Designing a minibinder against arsenate reductase

The target is an arsenate reductase from Bacillota. Its binding site is a hydrophobic patch on a helix, bordered by charged residues from that helix and nearby strands and loops.

Target sequence: MLKVYCYKKCSTCKKAIKWLDNHSIDYKYYEITEERPQEDLFKLWLQDTEKKATYFFNTSGNLYRTMNLKDKLKELSIEEKAKLLADNGMLIKRPLVIKDDGSVLCGFKEEKYKEFL

Starting binder, 67 residues: SAEHYAEIAAVVLRMMRKTGRPYRAARRLFRALGFSRAERRAIRRAAREFIRENPEYAGRGEGDLDQ

The predicted pose of the binder on its target:
Amino acid sequence: MLKVYCYKKCSTCKKAIKWLDNHSIDYKYYEITEERPQEDLFKLWLQDTEKKATYFFNTSGNLYRTMNLKDKLKELSIEEKAKLLADNGMLIKRPLVIKDDGSVLCGFKEEKYKEFL
Amino acid sequence: SAEHYAEIAAVVLRMMRKTGRPYRAARRLFRALGFSRAERRAIRRAAREFIRENPEYAGRGEGDLDQ
Repeated sequence: MLKVYCYKKCSTCKKAIKWLDNHSIDYKYYEITEERPQEDLFKLWLQDTEKKATYFFNTSGNLYRTMNLKDKLKELSIEEKAKLLADNGMLIKRPLVIKDDGSVLCGFKEEKYKEFL
Repeated sequence: SAEHYAEIAAVVLRMMRKTGRPYRAARRLFRALGFSRAERRAIRRAAREFIRENPEYAGRGEGDLDQ
């Protein structure tokens, strides 16, 4: 069963949820300001060289800007990045989707979501 | 918890399968994450369980993980 982490006011999240519902895909919803993936999972995902660290971050978000992460992120360790994501739901790029096979997907792209069919 | 180690095991097995590497190649990941010997054993146990349900994740040369 998919685990879907979303922010209730996010338009991209609303599109993704509507798409999942329209295709009758089972998922468990998590409000990202209340519950988040554990720090160790972020550490593992950040070790994967196929994705830049910014893939996981809400780079257009106010918190990202306020913390000046555009300039600082490259100086942070994987451990420091993982802690920021696990502790701050508004820093996470949403929707964040976790599959039972250990794969993770950030953002909404219909072509990627078709893989859940 | 057991659920936590199951999630870690699934991610590790996916990463190793994607690169065509055996489970033992995850040593770098475990070092980076600071897992204790007891924790690593728990993750390996969870990985065996995951492979029982998902045989395509069995790596070459890992006899106990081929089951």

At the outset, the binder's first helix lies across target Leu41, Leu44 and Trp45, while its second helix and the following loop add contacts around Leu44. Each variant is made from the current lead, the best design so far, and compared with it. Nothing here is measured: all structures and effects on binding are computed predictions.

Variant 1. Problem: In the computational model, does binder His4→Tyr tighten or loosen the complex? Solution: It loosens the modelled complex greatly. His4, in the first helix, rests against target Gln38 and Asp40 and hydrogen-bonds to both. With tyrosine, the binder has no reliable placement, perhaps because the larger ring cannot reproduce that polar fit.

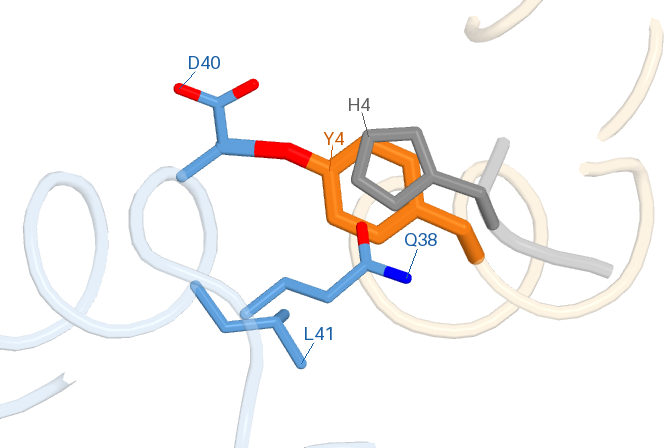
His4→Tyr beside target Gln38, Asp40 and Leu41, with the old side chain gray, the new one orange and target residues blue. Throughout, dashed lines are the polar contacts of just the one model drawn; the discussion ignores those that don't recur across predictions.

Variant 2. Problem: What would you expect binder His4→Asn to do to binding strength? Solution: Probably weaken it sharply. Asparagine can form hydrogen bonds, yet no convincing complex emerges. It may be too short to reach target Gln38 and Asp40, suggesting that histidine's shape matters along with its polarity.

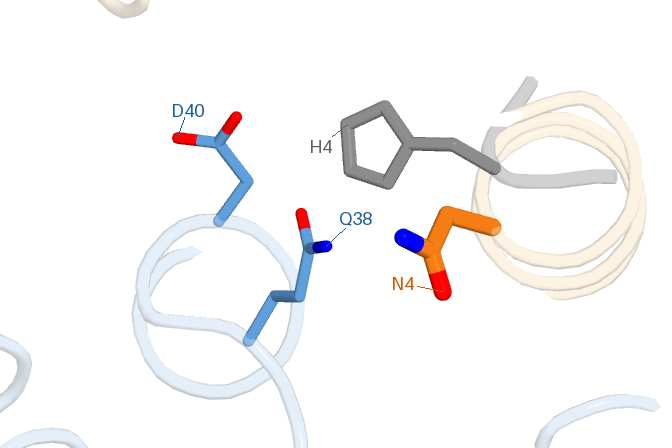
His4→Asn with target Gln38 and Asp40.

Variant 3. Problem: What is the predicted consequence of binder Glu3→Arg for target engagement? Solution: Probably weaker engagement. Glu3, early in the first helix, forms a salt bridge with target Lys3, whereas arginine leaves the binder's position uncertain. Reversing the charge plausibly turns attraction into repulsion.

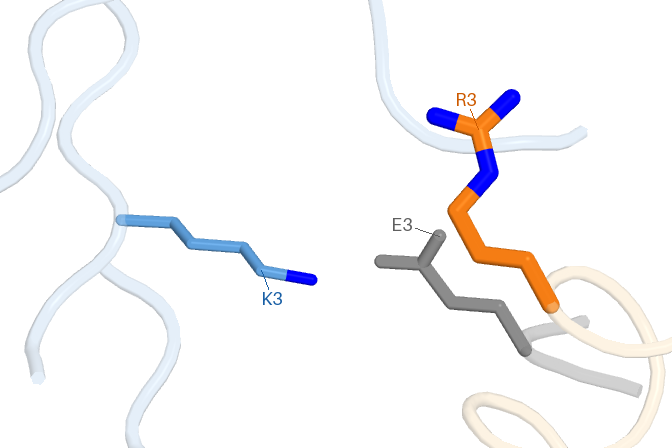
Glu3→Arg with target Lys3.

Variant 4. Problem: How does binder Leu33→Ile affect recognition of the target? Solution: Predicted recognition looks essentially the same, and leucine stays. Either side chain, in the loop after the second helix, nestles against target Lys43 and Leu44. A hydrophobic residue of equal size apparently serves despite its different branching.

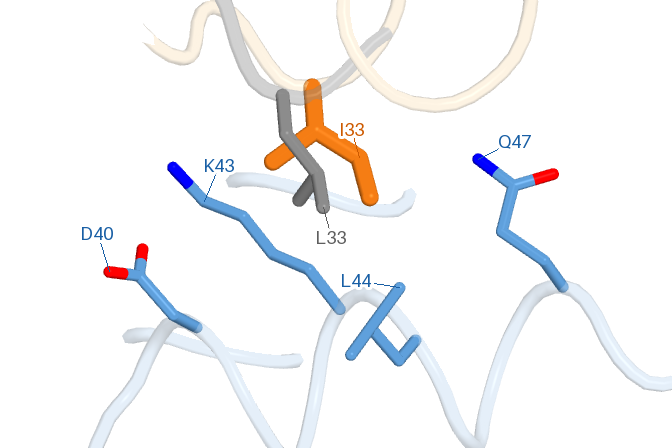
Leu33→Ile among target Asp40, Lys43, Leu44 and Gln47.

Variant 5. Problem: Is binder Glu39→Asp expected to increase affinity? Solution: Yes, an increase is expected, and this becomes the current lead. Neither acid at this third-helix position keeps a steady contact with the target, but binder Ile8 now meets target Asp40. The shorter side chain may subtly alter how the binder sits.

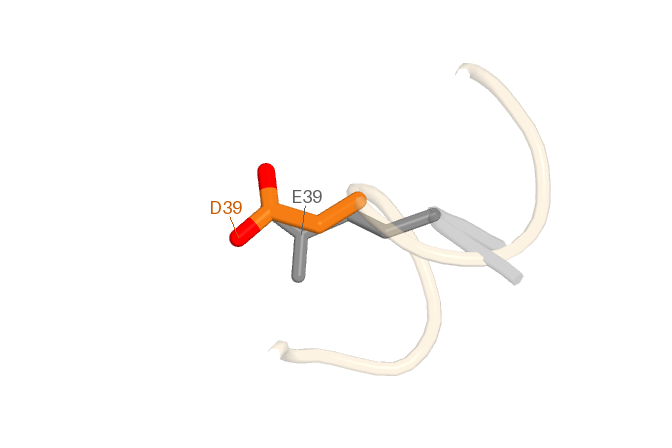
Glu39→Asp, with no target residue near enough to draw.

Variant 6. Problem: Does binder Gly34→Ser tighten or loosen the modelled complex? Solution: It is predicted to tighten it greatly, and Ser34 joins Asp39 in the current lead. The loop glycine has no lasting target contact, whereas serine hydrogen-bonds to target Glu79, and neighbouring binder Phe35 reaches target Leu44. Serine, being less flexible, may steady the loop. This apparently outweighs binder Arg14 losing its salt bridge to target Asp101, and binder Asp39 approaching the like charge of target Asp40.

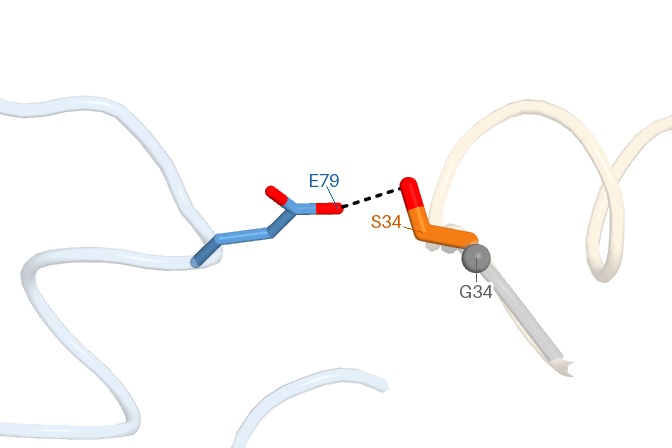
Gly34→Ser with target Glu79.

Variant 7. Problem: What, if anything, should binder Ala25→Leu do to binding strength? Solution: It is expected to weaken it. Neither residue at this second-helix position steadily touches the target, so the added bulk may act by shifting the helices. Binder His4 and Arg14 gain contacts, but binder Ile8 leaves target Asp40, binder Phe35 leaves target Leu44, and binder Leu33 loses a backbone hydrogen bond to target Lys43.

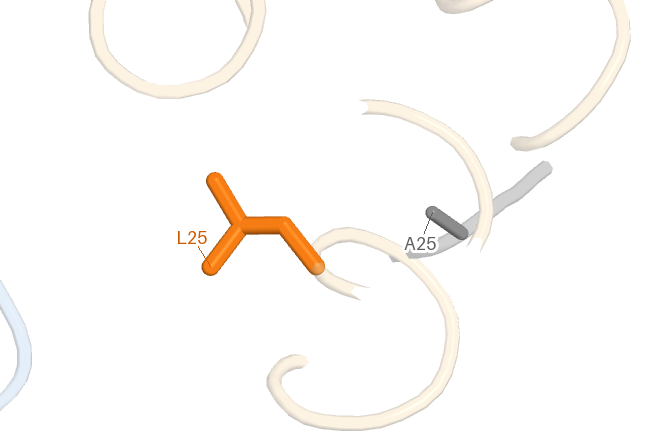
Ala25→Leu, with the old binder laid onto the new pose and no target residue close enough to show.

Variant 8. Problem: What do you predict binder Phe35→Glu does to target engagement? Solution: Engagement is probably much weaker. The loop's Phe35 lies against target Asp40 and Leu44, and with glutamate no dependable arrangement is found. The substitution likely both uncovers the leucine and sets one acid beside another.

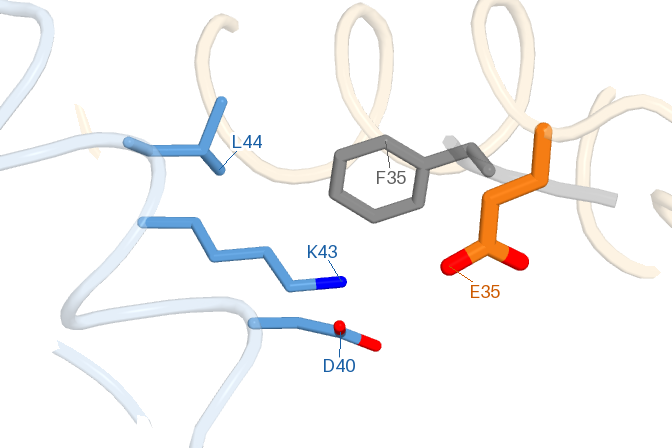
Phe35→Glu laid onto the earlier design's pose, with target Asp40, Lys43 and Leu44.

Variant 9. Problem: Can you explain the effect of binder Met16→Ser on recognition? Solution: Predicted recognition suffers badly. Met16, in the first helix, has no steady target partner, yet the serine variant cannot be placed with confidence. Interface contacts do not explain this; methionine may support the binder's own fold.

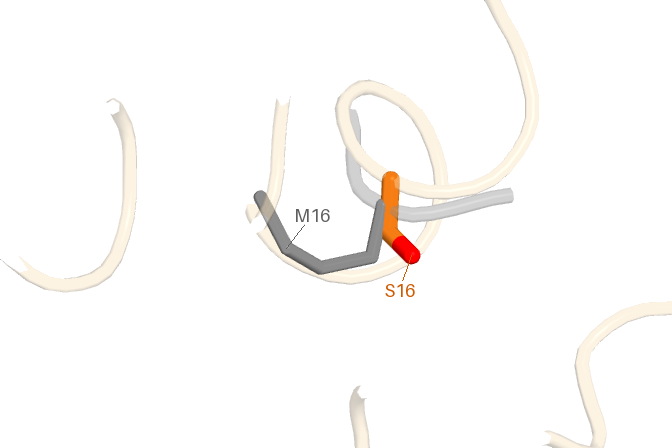
Met16→Ser, with no target residue within drawing range.

Variant 10. Problem: Is binder Leu33→Phe expected to raise affinity? Solution: No; a large decrease is expected. Leu33 presses against target Lys43 and Leu44, with a backbone hydrogen bond to the lysine, while phenylalanine gives no trustworthy complex. Since isoleucine is tolerated, the aromatic ring is probably too bulky for this space.

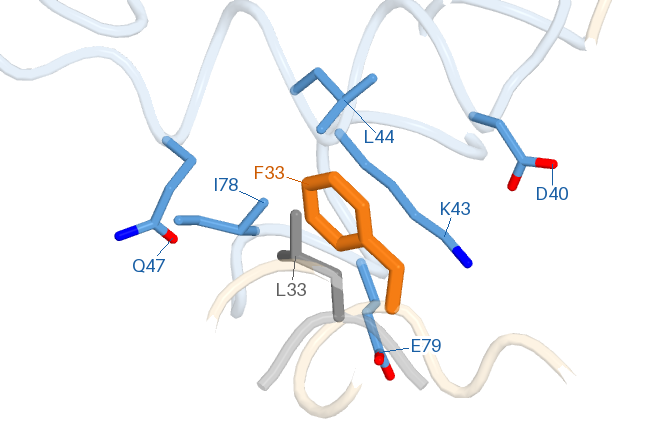
Leu33→Phe laid onto the earlier design's pose, among target residues including Lys43, Leu44, Ile78 and Glu79.

Variant 11. Problem: In the model, does binder Ala10→Phe tighten or loosen the complex? Solution: It loosens the computed complex severely. Ala10, in the first helix, sits against Asp101 in a target loop. With phenylalanine the docking becomes uncertain, suggesting that a methyl group fits here and a large ring crowds the loop.

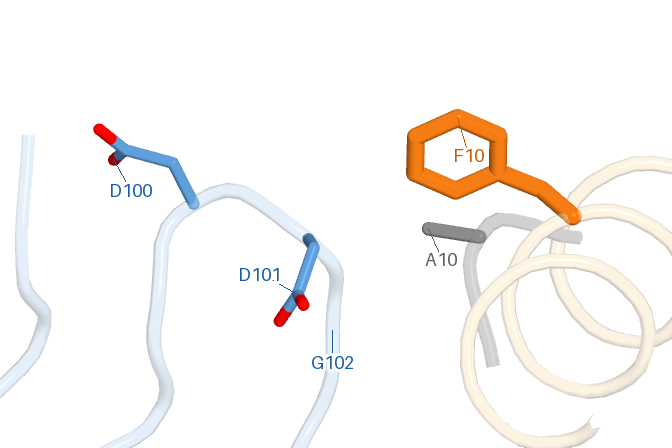
Ala10→Phe beside target Asp100, Asp101 and Gly102.

Variant 12. Problem: What would you expect binder Glu56→Ala to do to binding? Solution: Probably nothing, and the substitution is not kept. This loop position holds no steady target contact with either side chain. Binder Arg14 recovers its salt bridge to target Asp101, without evident benefit.

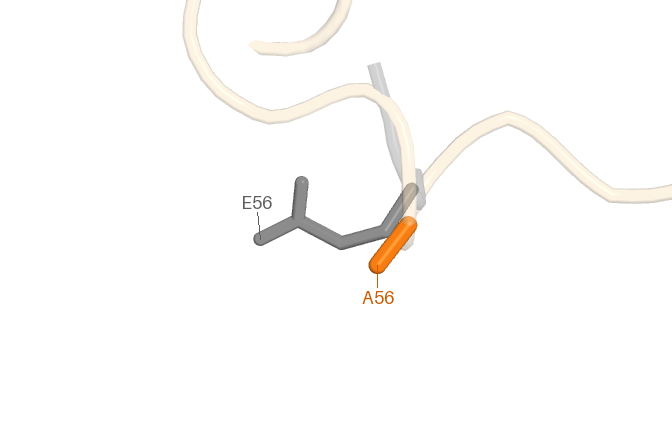
Glu56→Ala, with no target residue close enough to appear.

Variant 13. Problem: What consequence is predicted for target engagement after binder Arg14→Tyr? Solution: Probably far weaker engagement. Arg14, in the first helix, lies along target Asp101 and Ser103; tyrosine meets Gly102 and Ser103. Binder Met15 gains target Gln47, but both it and binder Ile8 lose target Leu44, and binder Leu33 loses its backbone hydrogen bond to target Lys43. A rigid, neutral ring may suit this acidic rim poorly and push the binder off the hydrophobic patch.

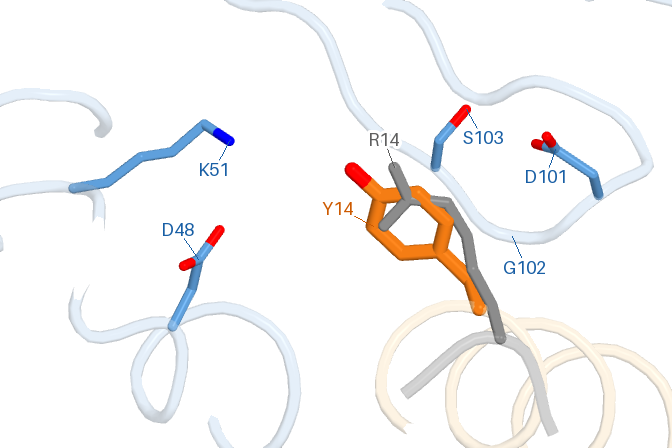
Arg14→Tyr with target Asp48, Lys51, Asp101, Gly102 and Ser103.

Variant 14. Problem: How does binder Ala42→Val affect recognition of the target? Solution: Predicted recognition improves, and Val42 is carried forward. Neither residue at this third-helix position contacts the target steadily, so valine may act through the binder's internal packing. Binder Glu3 trades its salt bridge to target Lys3 for one to Lys28, plus a hydrogen bond to target Tyr30. Binder Leu33 gains target Glu79 but loses its backbone hydrogen bond to target Lys43, and binder Met15 leaves target Leu44.

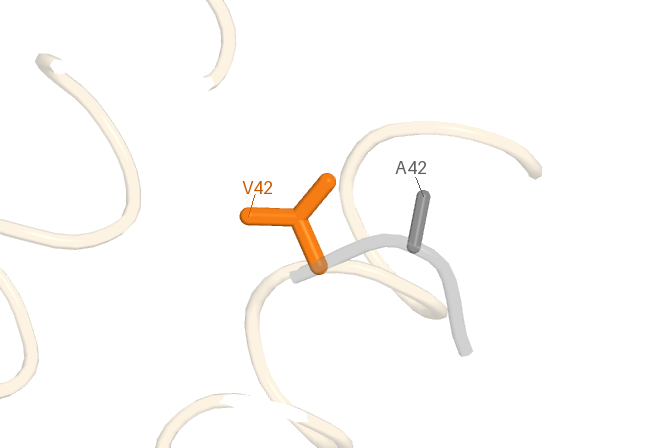
Ala42→Val, with no target residue near enough to include.

Variant 15. Problem: Is binder Leu29→His expected to increase affinity? Solution: No; a steep decrease is expected. Leu29, in the second helix, leans on target Leu44, and the histidine variant finds no well-defined position. A polar ring is probably a poor replacement in this leucine-to-leucine contact.

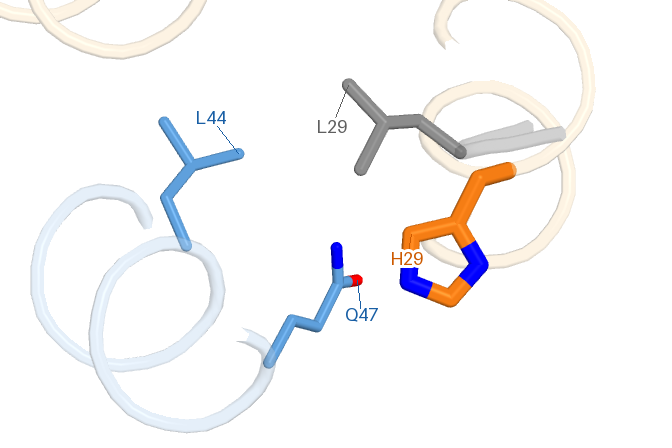
Leu29→His with target Leu44 and Gln47.

Variant 16. Problem: Does binder Ala32→Gln tighten or loosen the computed complex? Solution: It is predicted to loosen it greatly. Ala32, in the second helix, only grazes target Gln47, yet glutamine leaves the binding geometry in doubt. So faint a contact explains little, though there may be no room for a longer side chain.

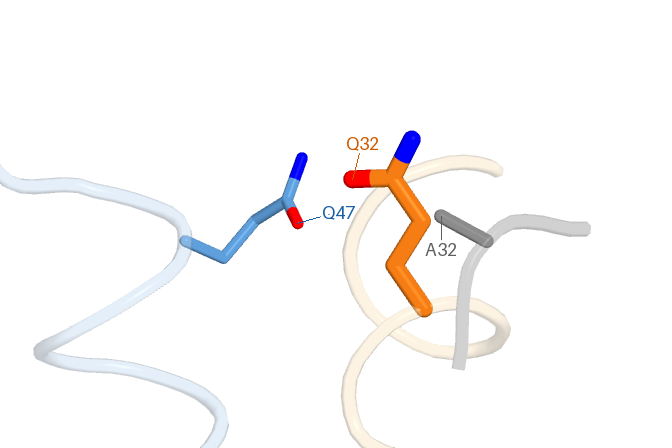
Ala32→Gln laid onto the earlier design's pose, with target Gln47.

Variant 17. Problem: What, if anything, would you expect binder Glu3→Ser to do to binding strength? Solution: Probably nothing, so Glu3 stays. Serine gives up the bonds to target Lys28 and Tyr30 and merely brushes target Lys3, while binder Glu7 and Ala10 gain contacts with target Ile98 and Asp101, respectively. The acid seems dispensable here, which suggests that arginine's earlier cost comes from its positive charge or bulk.

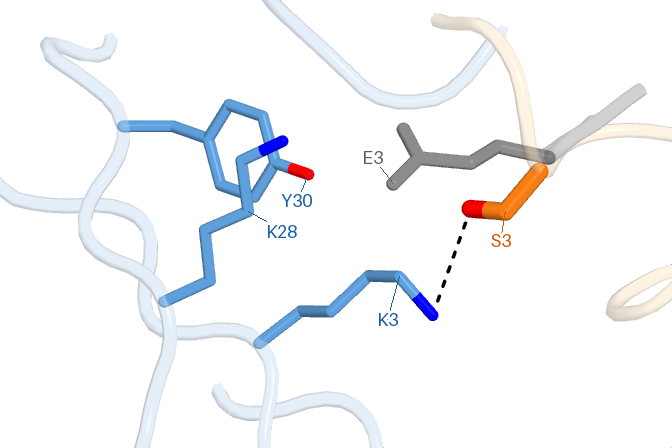
Glu3→Ser with target Lys3, Lys28 and Tyr30.

The best design overall carries Glu39→Asp, Gly34→Ser and Ala42→Val, and is predicted to bind far better than the starting binder.

Final sequence: SAEHYAEIAAVVLRMMRKTGRPYRAARRLFRALSFSRADRRVIRRAAREFIRENPEYAGRGEGDLDQ

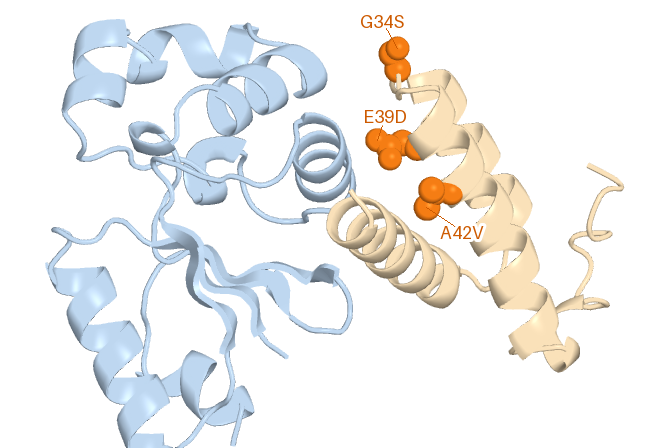
The whole final complex, with the target pale blue, the binder pale orange and the side chains that differ from the start as orange spheres.

The predictions favor a binder that surrounds target Leu44 with hydrophobic side chains. Binder Ile8, Val11, Val12, Leu29 and Phe35 do this, with leucine or isoleucine alongside at position 33. At the rim, the favored binder keeps His4 by target Gln38, acidic Glu7 by target Lys3, and basic Arg14 and Lys18 by target Asp48. Among these, binder positions 7, 8, 11, 12 and 18 are supported only by modelled contacts, since no variant changes them.

Serine is favored at binder position 34, where the final model shows backbone hydrogen bonds to target Lys43 and Glu79, so its value may lie in shaping the loop. Binder Asp39 and Val42 appear to help indirectly, while positions 3 and 56 tolerate serine and alanine, respectively.

On the binder, the predictions argue against added bulk at positions 10, 25, 32 and 33, polar or charged replacements for Leu29 and Phe35, and arginine at position 3. They also disfavor tyrosine or asparagine at 4, tyrosine at 14, and serine at 16, even though the methionine there has no steady target contact.